The target is cytidine deaminase, the enzyme that converts cytidine to uridine. The binder is a 73-residue minibinder built from helices. Every structure here is a computed model, and whether a replacement helps, hurts or does nothing for binding was likewise judged by computation, not at the bench.

Target sequence: MNYLDLLEEAKKASAMAYAPYSQFPVGAALLTASGEVFTGCNVENASYGLTICAERVAVTKAVSAGFREFKAIAVFAPTGEPVSPCGACRQVLAEFSPDGEVIMGNGKGDYVVAKVAELLPGAFSLKTDKNSR

Starting binder sequence: SKREEIRAFFDQILDPAALDFRLVQLYLGREMEEALRAYDAERALRVAEEHRRRHGPDQMTEMYIAKFKELLQ

In the starting model, the binder's first helix lies along the target's Tyr48 and Gly49: Phe9 rests on Tyr48, Leu19 and Leu23 sit against Gly49, and Asp20 hydrogen-bonds to Gly49's backbone. Tyr27, on helix 2, covers Cys86 and Gly87. A loop carrying Pro57 and Asp58 runs past Phe24, Glu81, Ser84 and Cys86. The last helix then brings Gln59, Met60, Glu62, Met63, Tyr64 and Lys67 to the surface around Phe24, Asn42, Tyr48 and Cys53. This is the first working design.

## Mutant 1: Tyr27Ser and Asp58Val

Tyr27 lies on helix 2 against the target's Cys86 and Gly87. Asp58, in the loop before the last helix, also touches Cys86.

I'd call Tyr27Ser with Asp58Val a predicted loser for binding the target, so the working design stays. The model gives no trustworthy placement for either new side chain, so contacts can't be compared. Serine is far smaller than tyrosine and may leave Cys86 and Gly87 less covered, but the pair can't be separated.

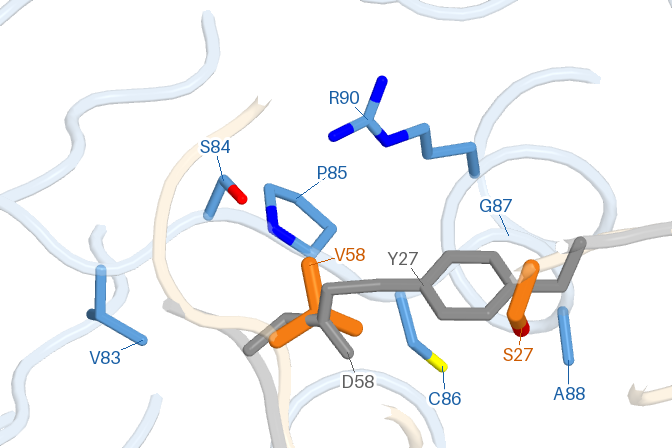
Tyr27Ser and Asp58Val near the target's Cys86 and Gly87, with old side chains in gray, new ones in orange and target residues in blue. The close-ups each come from a single predicted structure, whose polar contacts are dashed; a bond that most other predictions lack is treated as absent in the text.

## Mutant 2: Gln59His and Glu62Met

Both positions are on the last helix. Gln59 touches the target's Val26, Asn42 and Cys53, while Glu62 lies against Phe24.

After Gln59His and Glu62Met, the binder is predicted to show a gain in affinity over the working design, and both are carried forward. His59 now hydrogen-bonds to Asn42 and Glu44 and still touches Cys53. Met62 stays on Phe24, where a nonpolar side chain probably suits the aromatic ring better than a charged one. Elsewhere, the binder's Arg52 forms a salt bridge with the target's Glu81.

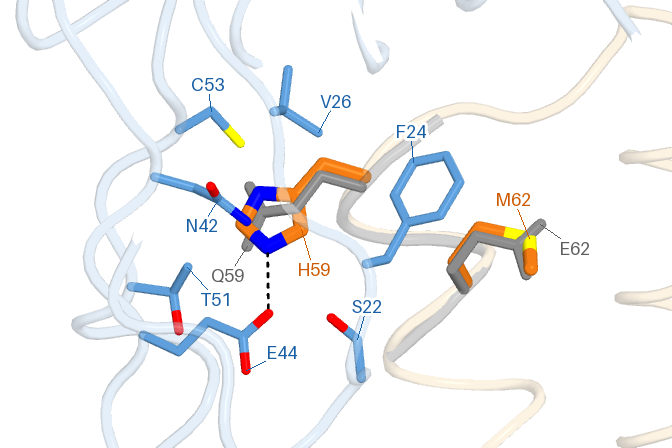
Gln59His and Glu62Met beside the target's Phe24, Asn42, Glu44 and Cys53.

## Mutant 3: Gly56Leu and Asp58Asn

These replacements flank Pro57 in the loop. Gly56 only grazes the target's Glu81 and Ser84, and Asp58 touches Cys86.

Two loop changes, Gly56Leu and Asp58Asn in the binder — together they are predicted to leave binding to the target as is. The working design is kept. Leu56 reaches Pro82 and Ser84 and adds a backbone hydrogen bond to Ser84, and Asn58 keeps Cys86. Meanwhile Pro57 gains Pro82 but loses Phe24, so gains and losses may cancel.

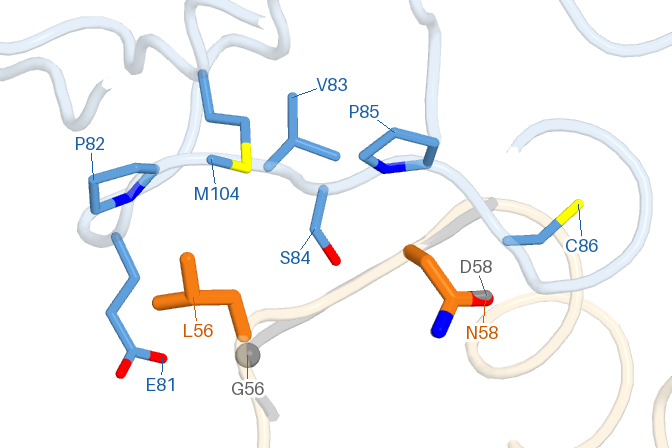
Gly56Leu and Asp58Asn near the target's Pro82, Ser84 and Cys86.

## Mutant 4: Arg3Glu and Glu42Arg

Arg3 is near the start of helix 1 and Glu42 is on helix 3. Neither has a lasting contact with the target.

Should the binder carry Arg3Glu and Glu42Arg, its affinity for the target is expected to hold steady, and the working design doesn't change. The new residues make no steady contact either, which likely explains the flat result: each swaps its charge away from the interface. Met60 does pick up a contact with Tyr48.

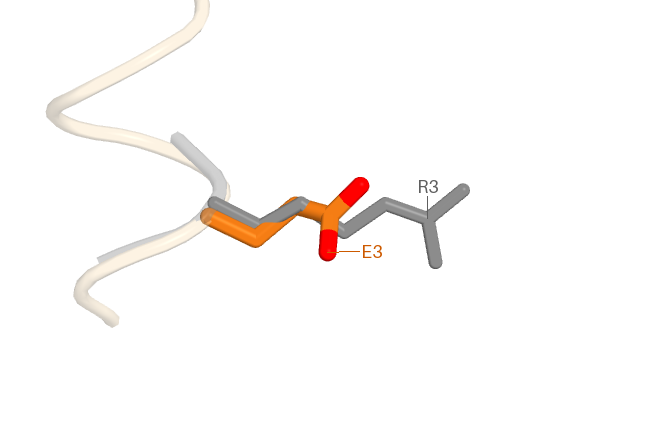
Arg3Glu on helix 1, with no target residue close enough to be drawn.

## Mutant 5: Tyr27Lys, His59Gln and Met63Leu

In the working design, Tyr27 lies on the target's Gly87 and hydrogen-bonds to its backbone. His59 holds Asn42 and Glu44 and touches Cys53. Met63 covers Ser22, Glu44, Tyr48 and Thr51.

The predicted affinity conferred by this trio trails that of the working design, which is retained. Lys27 hardly meets Gly87. Gln59 returns to Val26, Asn42 and Cys53, now hydrogen-bonding to Glu55 and Ala54's backbone, while Leu63 trades Glu44 for Tyr21. Losing the polar contacts to Asn42 and Glu44 may matter, though three changes arrived at once.

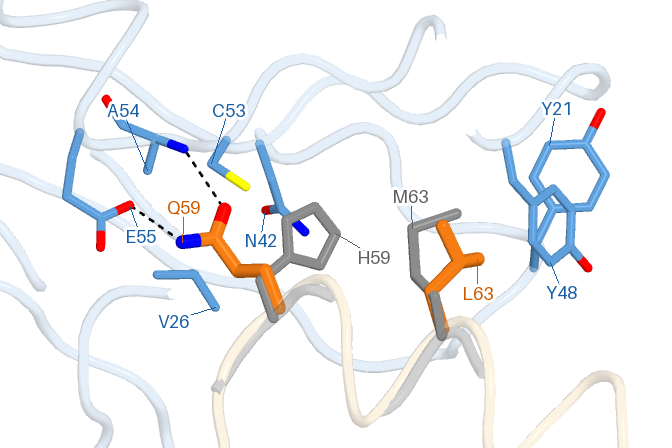
His59Gln and Met63Leu near the target's Tyr21, Asn42, Tyr48 and Glu55.

## Mutant 6: Asp20Glu and Tyr27Lys

Asp20, on helix 1, touches the target's Tyr48 and hydrogen-bonds to Gly49's backbone. Tyr27 makes its contact and hydrogen bond at Gly87.

Judged against the working design, Asp20Glu with Tyr27Lys confers no predicted change in binding to the target, and isn't carried forward. Glu20 hydrogen-bonds to the backbones of both Tyr48 and Gly49, and Lys27 rests on Cys86 and Gly87. Glutamate keeps aspartate's negative charge, which probably helps preserve the contact.

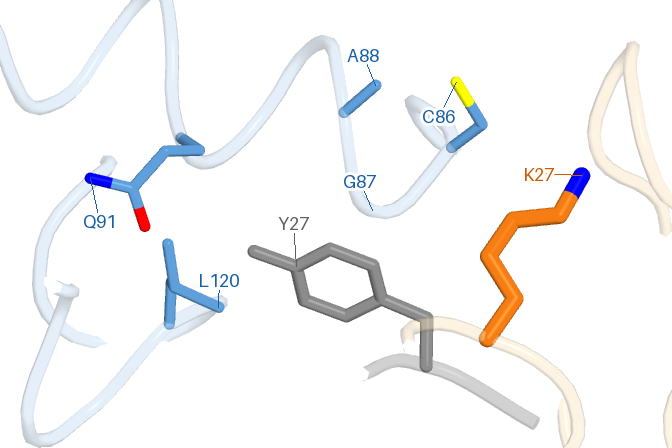
Tyr27Lys near the target's Cys86, Gly87 and Ala88.

## Mutant 7: Phe9Arg and Gly56Asn

Phe9, early in helix 1, lays its ring on the target's Tyr48. Gly56 makes only light contact with Glu81 and Ser84.

I'd call Phe9Arg with Gly56Asn a predicted loser for binding the target; the working design stands. Arg9 finds no steady partner, whereas Asn56 gains contact with Pro82, including a hydrogen bond to its backbone. Asp20 also loses its hydrogen bond to Gly49. The likeliest cost is the lost aromatic contact on Tyr48, which the new loop contacts don't seem to repay.

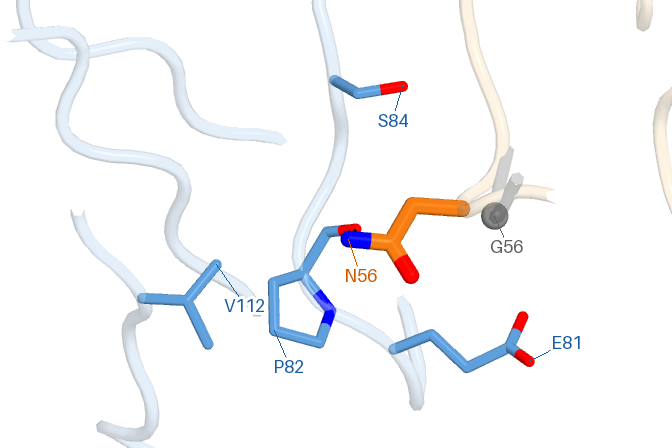
Gly56Asn near the target's Glu81, Pro82 and Ser84.

## Mutant 8: Asp58Ser and Met63Leu

Asp58 touches the target's Cys86 from the loop, and Met63 covers Ser22, Glu44, Tyr48 and Thr51 from the last helix.

After Asp58Ser and Met63Leu, the binder is predicted to show parity in affinity with the working design, which remains in place. Ser58 still meets Cys86. Leu63 keeps most of methionine's contacts, swapping Glu44 for Tyr21, as might be expected of another nonpolar side chain of similar size.

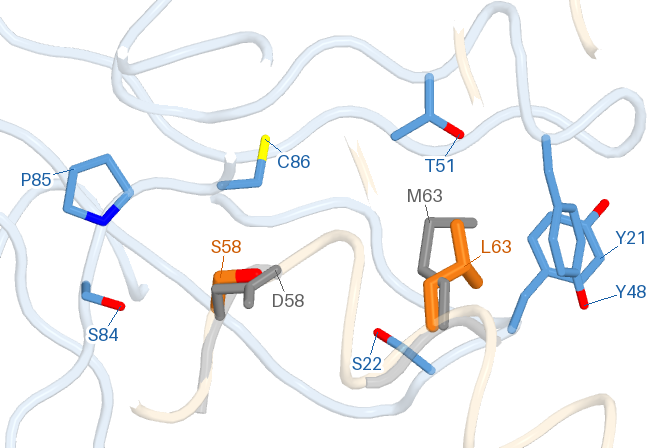
Asp58Ser and Met63Leu near the target's Tyr21, Tyr48, Thr51 and Cys86.

## Mutant 9: Asp20Tyr, Pro57Ser and Met60Phe

Asp20 bonds to Gly49's backbone and touches Tyr48. Pro57 sits on the target's Phe24 and Glu81, with backbone hydrogen bonds to Ser84. Met60 fills in around Thr51, Cys53 and Cys86.

Three contact residues changed at once, Asp20Tyr, Pro57Ser and Met60Phe in the binder — the prediction is that this greatly weakens binding to the target. The working design is unchanged. No reliable placement emerges for the new side chains, so the contacts can't say which replacement does the damage.

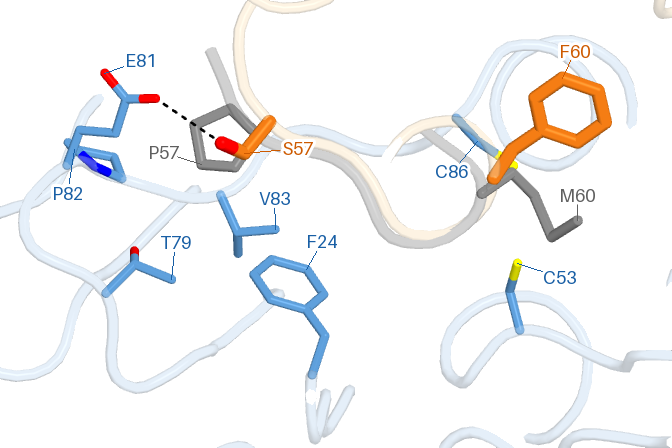
Pro57Ser and Met60Phe near the target's Phe24, Cys53, Glu81 and Cys86.

## Mutant 10: Pro16Ile, His55Tyr and Asp58Ser

Pro16, on helix 1, has no steady contact with the target. His55, at the end of helix 3, just brushes Ser84, and Asp58 touches Cys86.

Should the binder carry Pro16Ile, His55Tyr and Asp58Ser, its affinity for the target is predicted to rise by a large margin. All three join the working design. Ile16 now rests on Tyr48 and Gly49, Ile13 joins it on Tyr48, and Gln12 reaches Ser47 and Tyr48's backbone. Tyr55 makes a backbone hydrogen bond to Ser84, and Ser58 keeps Cys86. The added nonpolar contact on Tyr48 may drive much of this, but the three aren't isolated.

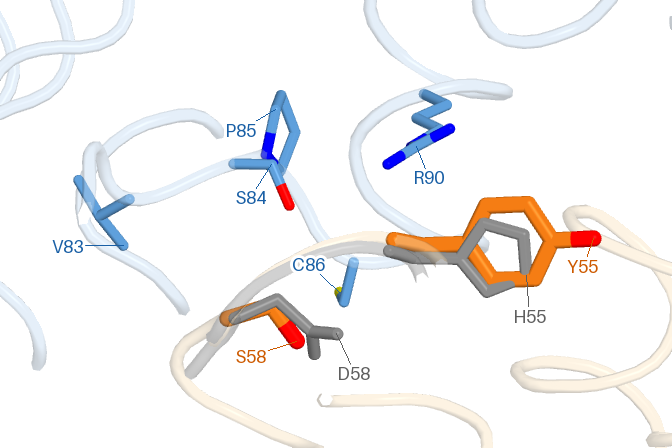
His55Tyr and Asp58Ser near the target's Ser84, Pro85 and Cys86.

## Mutant 11: Gln25Asp and Leu26Pro

These neighbors lie where helix 1 gives way to helix 2. Neither Gln25 nor Leu26 has a steady contact with the target.

The predicted affinity conferred by Gln25Asp and Leu26Pro exceeds that of the working design, so both are carried forward. Yet Asp25 and Pro26 don't touch the target either. The contacts leave the gain unexplained; an effect on the binder's own fold is possible, but nothing here shows it.

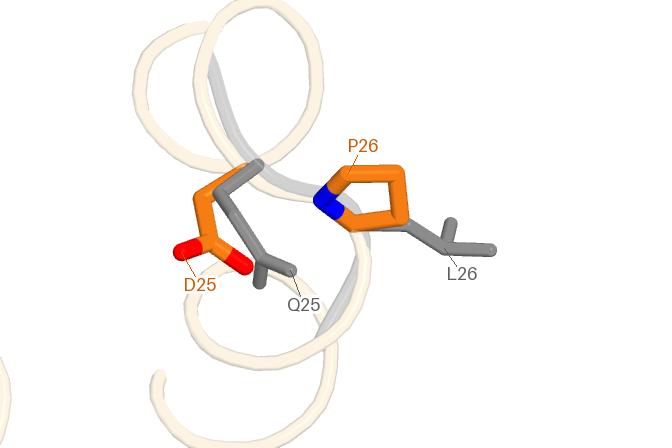
Gln25Asp and Leu26Pro, with no target residue close enough to be drawn.

## Mutant 12: Ile16Leu, Val24Ala and Pro57Glu

Ile16 rests on the target's Tyr48, Val24 on Arg90, and Pro57 on Phe24 and Glu81 while its backbone bonds to Ser84.

Judged against the working design, this trio confers greatly diminished predicted binding to the target, and the working design holds. Leu16 shifts to Gly49, and Ala24 has only a faint contact with Arg90. Glu57 keeps Phe24 and one backbone link to Ser84 but loses Glu81. Less nonpolar contact may contribute, with the blame unassigned.

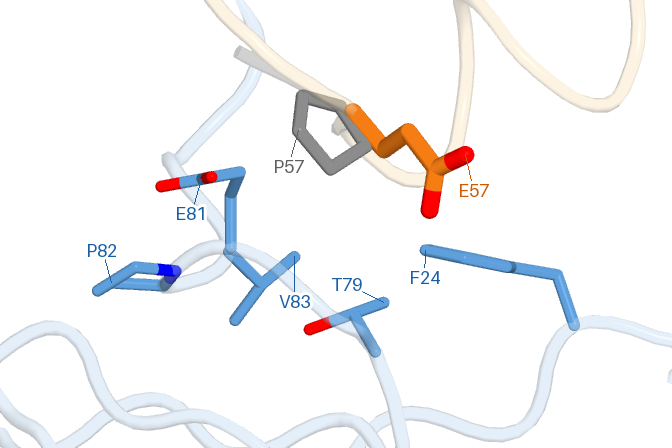
Pro57Glu near the target's Phe24, Glu81 and Pro82.

## Mutant 13: Val24Gln and Pro57Asp

Val24 again starts on the target's Arg90, and Pro57 on Phe24 and Glu81 with its backbone bonds to Ser84.

I'd call Val24Gln with Pro57Asp a heavy predicted loser for binding the target; nothing is carried forward. Gln24 actually gains Gly87, with a hydrogen bond to its backbone. Asp57 keeps Phe24 and the Ser84 bonds but not Glu81. Ile16 also leaves Tyr48, and Leu23 leaves Leu120. Those lost nonpolar contacts may outweigh the new polar one.

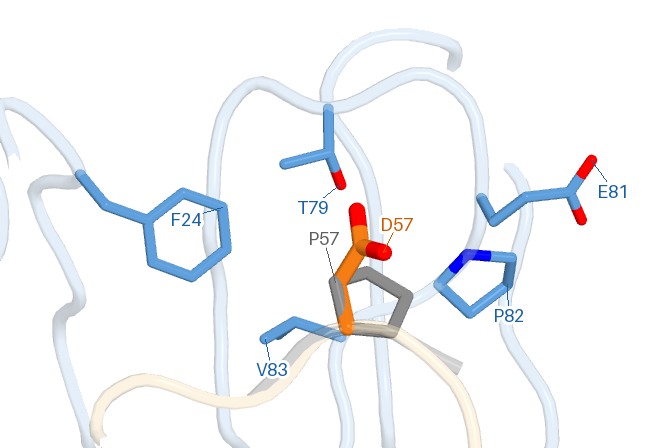
Pro57Asp near the target's Phe24, Glu81 and Pro82.

## Mutant 14: Val24Tyr and Pro57Lys

The same two positions change, starting from the same contacts: Val24 on Arg90, Pro57 on Phe24, Glu81 and Ser84.

After Val24Tyr and Pro57Lys, the binder is predicted to show a large loss in affinity relative to the working design, which stays put. Tyr24 spreads over Cys86, Gly87 and Arg90 and hydrogen-bonds to Pro85's backbone. Lys57 keeps Phe24 and bonds to Thr79, but loses Glu81. Contacts alone don't account for so large a drop.

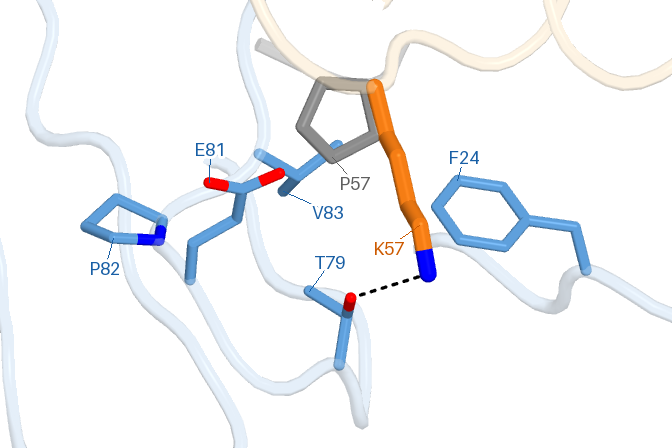
Pro57Lys near the target's Phe24, Thr79 and Glu81.

## Mutant 15: Ile13Leu and Met63Arg

Ile13 rests on the target's Tyr48. Met63 touches Tyr21, Ser22, Glu44, Tyr48 and Thr51.

One subtle swap and one drastic one, Ile13Leu and Met63Arg in the binder — together they are predicted to weaken binding to the target severely. The working design survives. Leu13 stays on Tyr48. Arg63 keeps most of its neighbors and hydrogen-bonds to Thr51 and Asn45's backbone. Even so, placing a charge where a nonpolar side chain sat is probably costly.

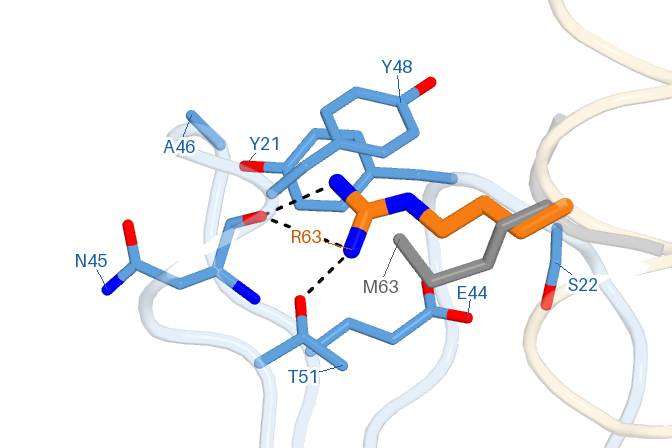
Met63Arg near the target's Tyr21, Glu44, Asn45, Tyr48 and Thr51.

## Mutant 16: Pro57Trp and His59Arg

Pro57 sits on the target's Phe24 and Glu81 and bonds to Ser84 through its backbone. His59 hydrogen-bonds to Asn42 and Glu44 and touches Cys53.

Should the binder carry Pro57Trp and His59Arg, its affinity for the target is predicted to fall sharply, so neither is kept. The model doesn't place the new side chains with confidence. Both are bulkier than what they replace and may not fit, but that remains a guess.

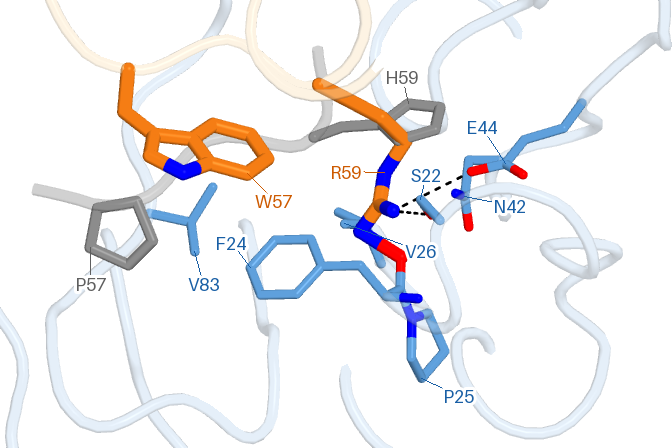
Pro57Trp and His59Arg near the target's Phe24, Val26, Asn42 and Glu44.

## The best design

The overall best is mutant 11, which also carries the replacements from mutants 2 and 10. It is predicted to bind far better than the starting design.

Final binder sequence: SKREEIRAFFDQILDIAALDFRLVDPYLGREMEEALRAYDAERALRVAEEHRRRYGPSHMTMMYIAKFKELLQ

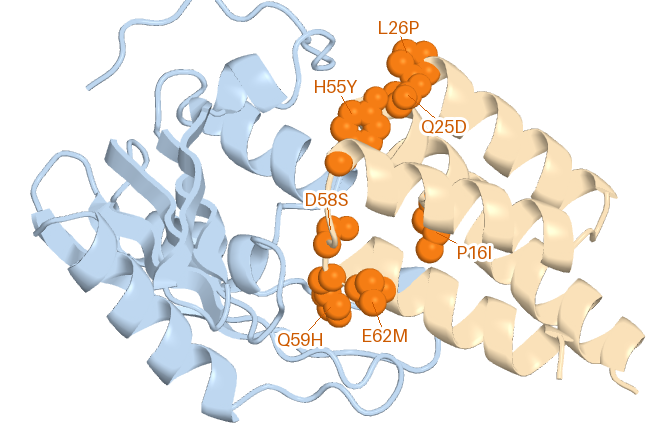
The whole final complex, with the target in pale blue, the binder in pale orange and the side chains that differ from the start as orange spheres.

## What this target wants from a binder

The predictions favor a nonpolar face over the target's Tyr48, built from Phe9, Ile13 and Ile16 on helix 1 and Met63 on the last helix. Arginine at 9 or 63 appears only in losing mutants. Leucine at 63 looks tolerable, having matched the working design in one pairing.

Position 57 favors proline, lying on Phe24 and Glu81 beside Ser84. Serine, glutamate, aspartate, lysine and tryptophan all came with large predicted losses, though always alongside other changes. Val24 changed only in company with Pro57, so its own preference is unresolved.

At 59, histidine, with its polar contacts to Asn42 and Glu44, looks better than glutamine or arginine, again without an isolated test. Methionine at 62 suits Phe24. Position 58 accepts small polar residues (aspartate, asparagine, serine) against Cys86, while valine appears only in a losing pair. An acidic residue at 20 suits the nearby backbone, and position 27 tolerates tyrosine or lysine better than it seems to tolerate serine.

Avoid, then, charge on the Tyr48 face and any casual change to Pro57. And leave room for surprises: Gln25Asp and Leu26Pro are predicted to help without touching the target at all.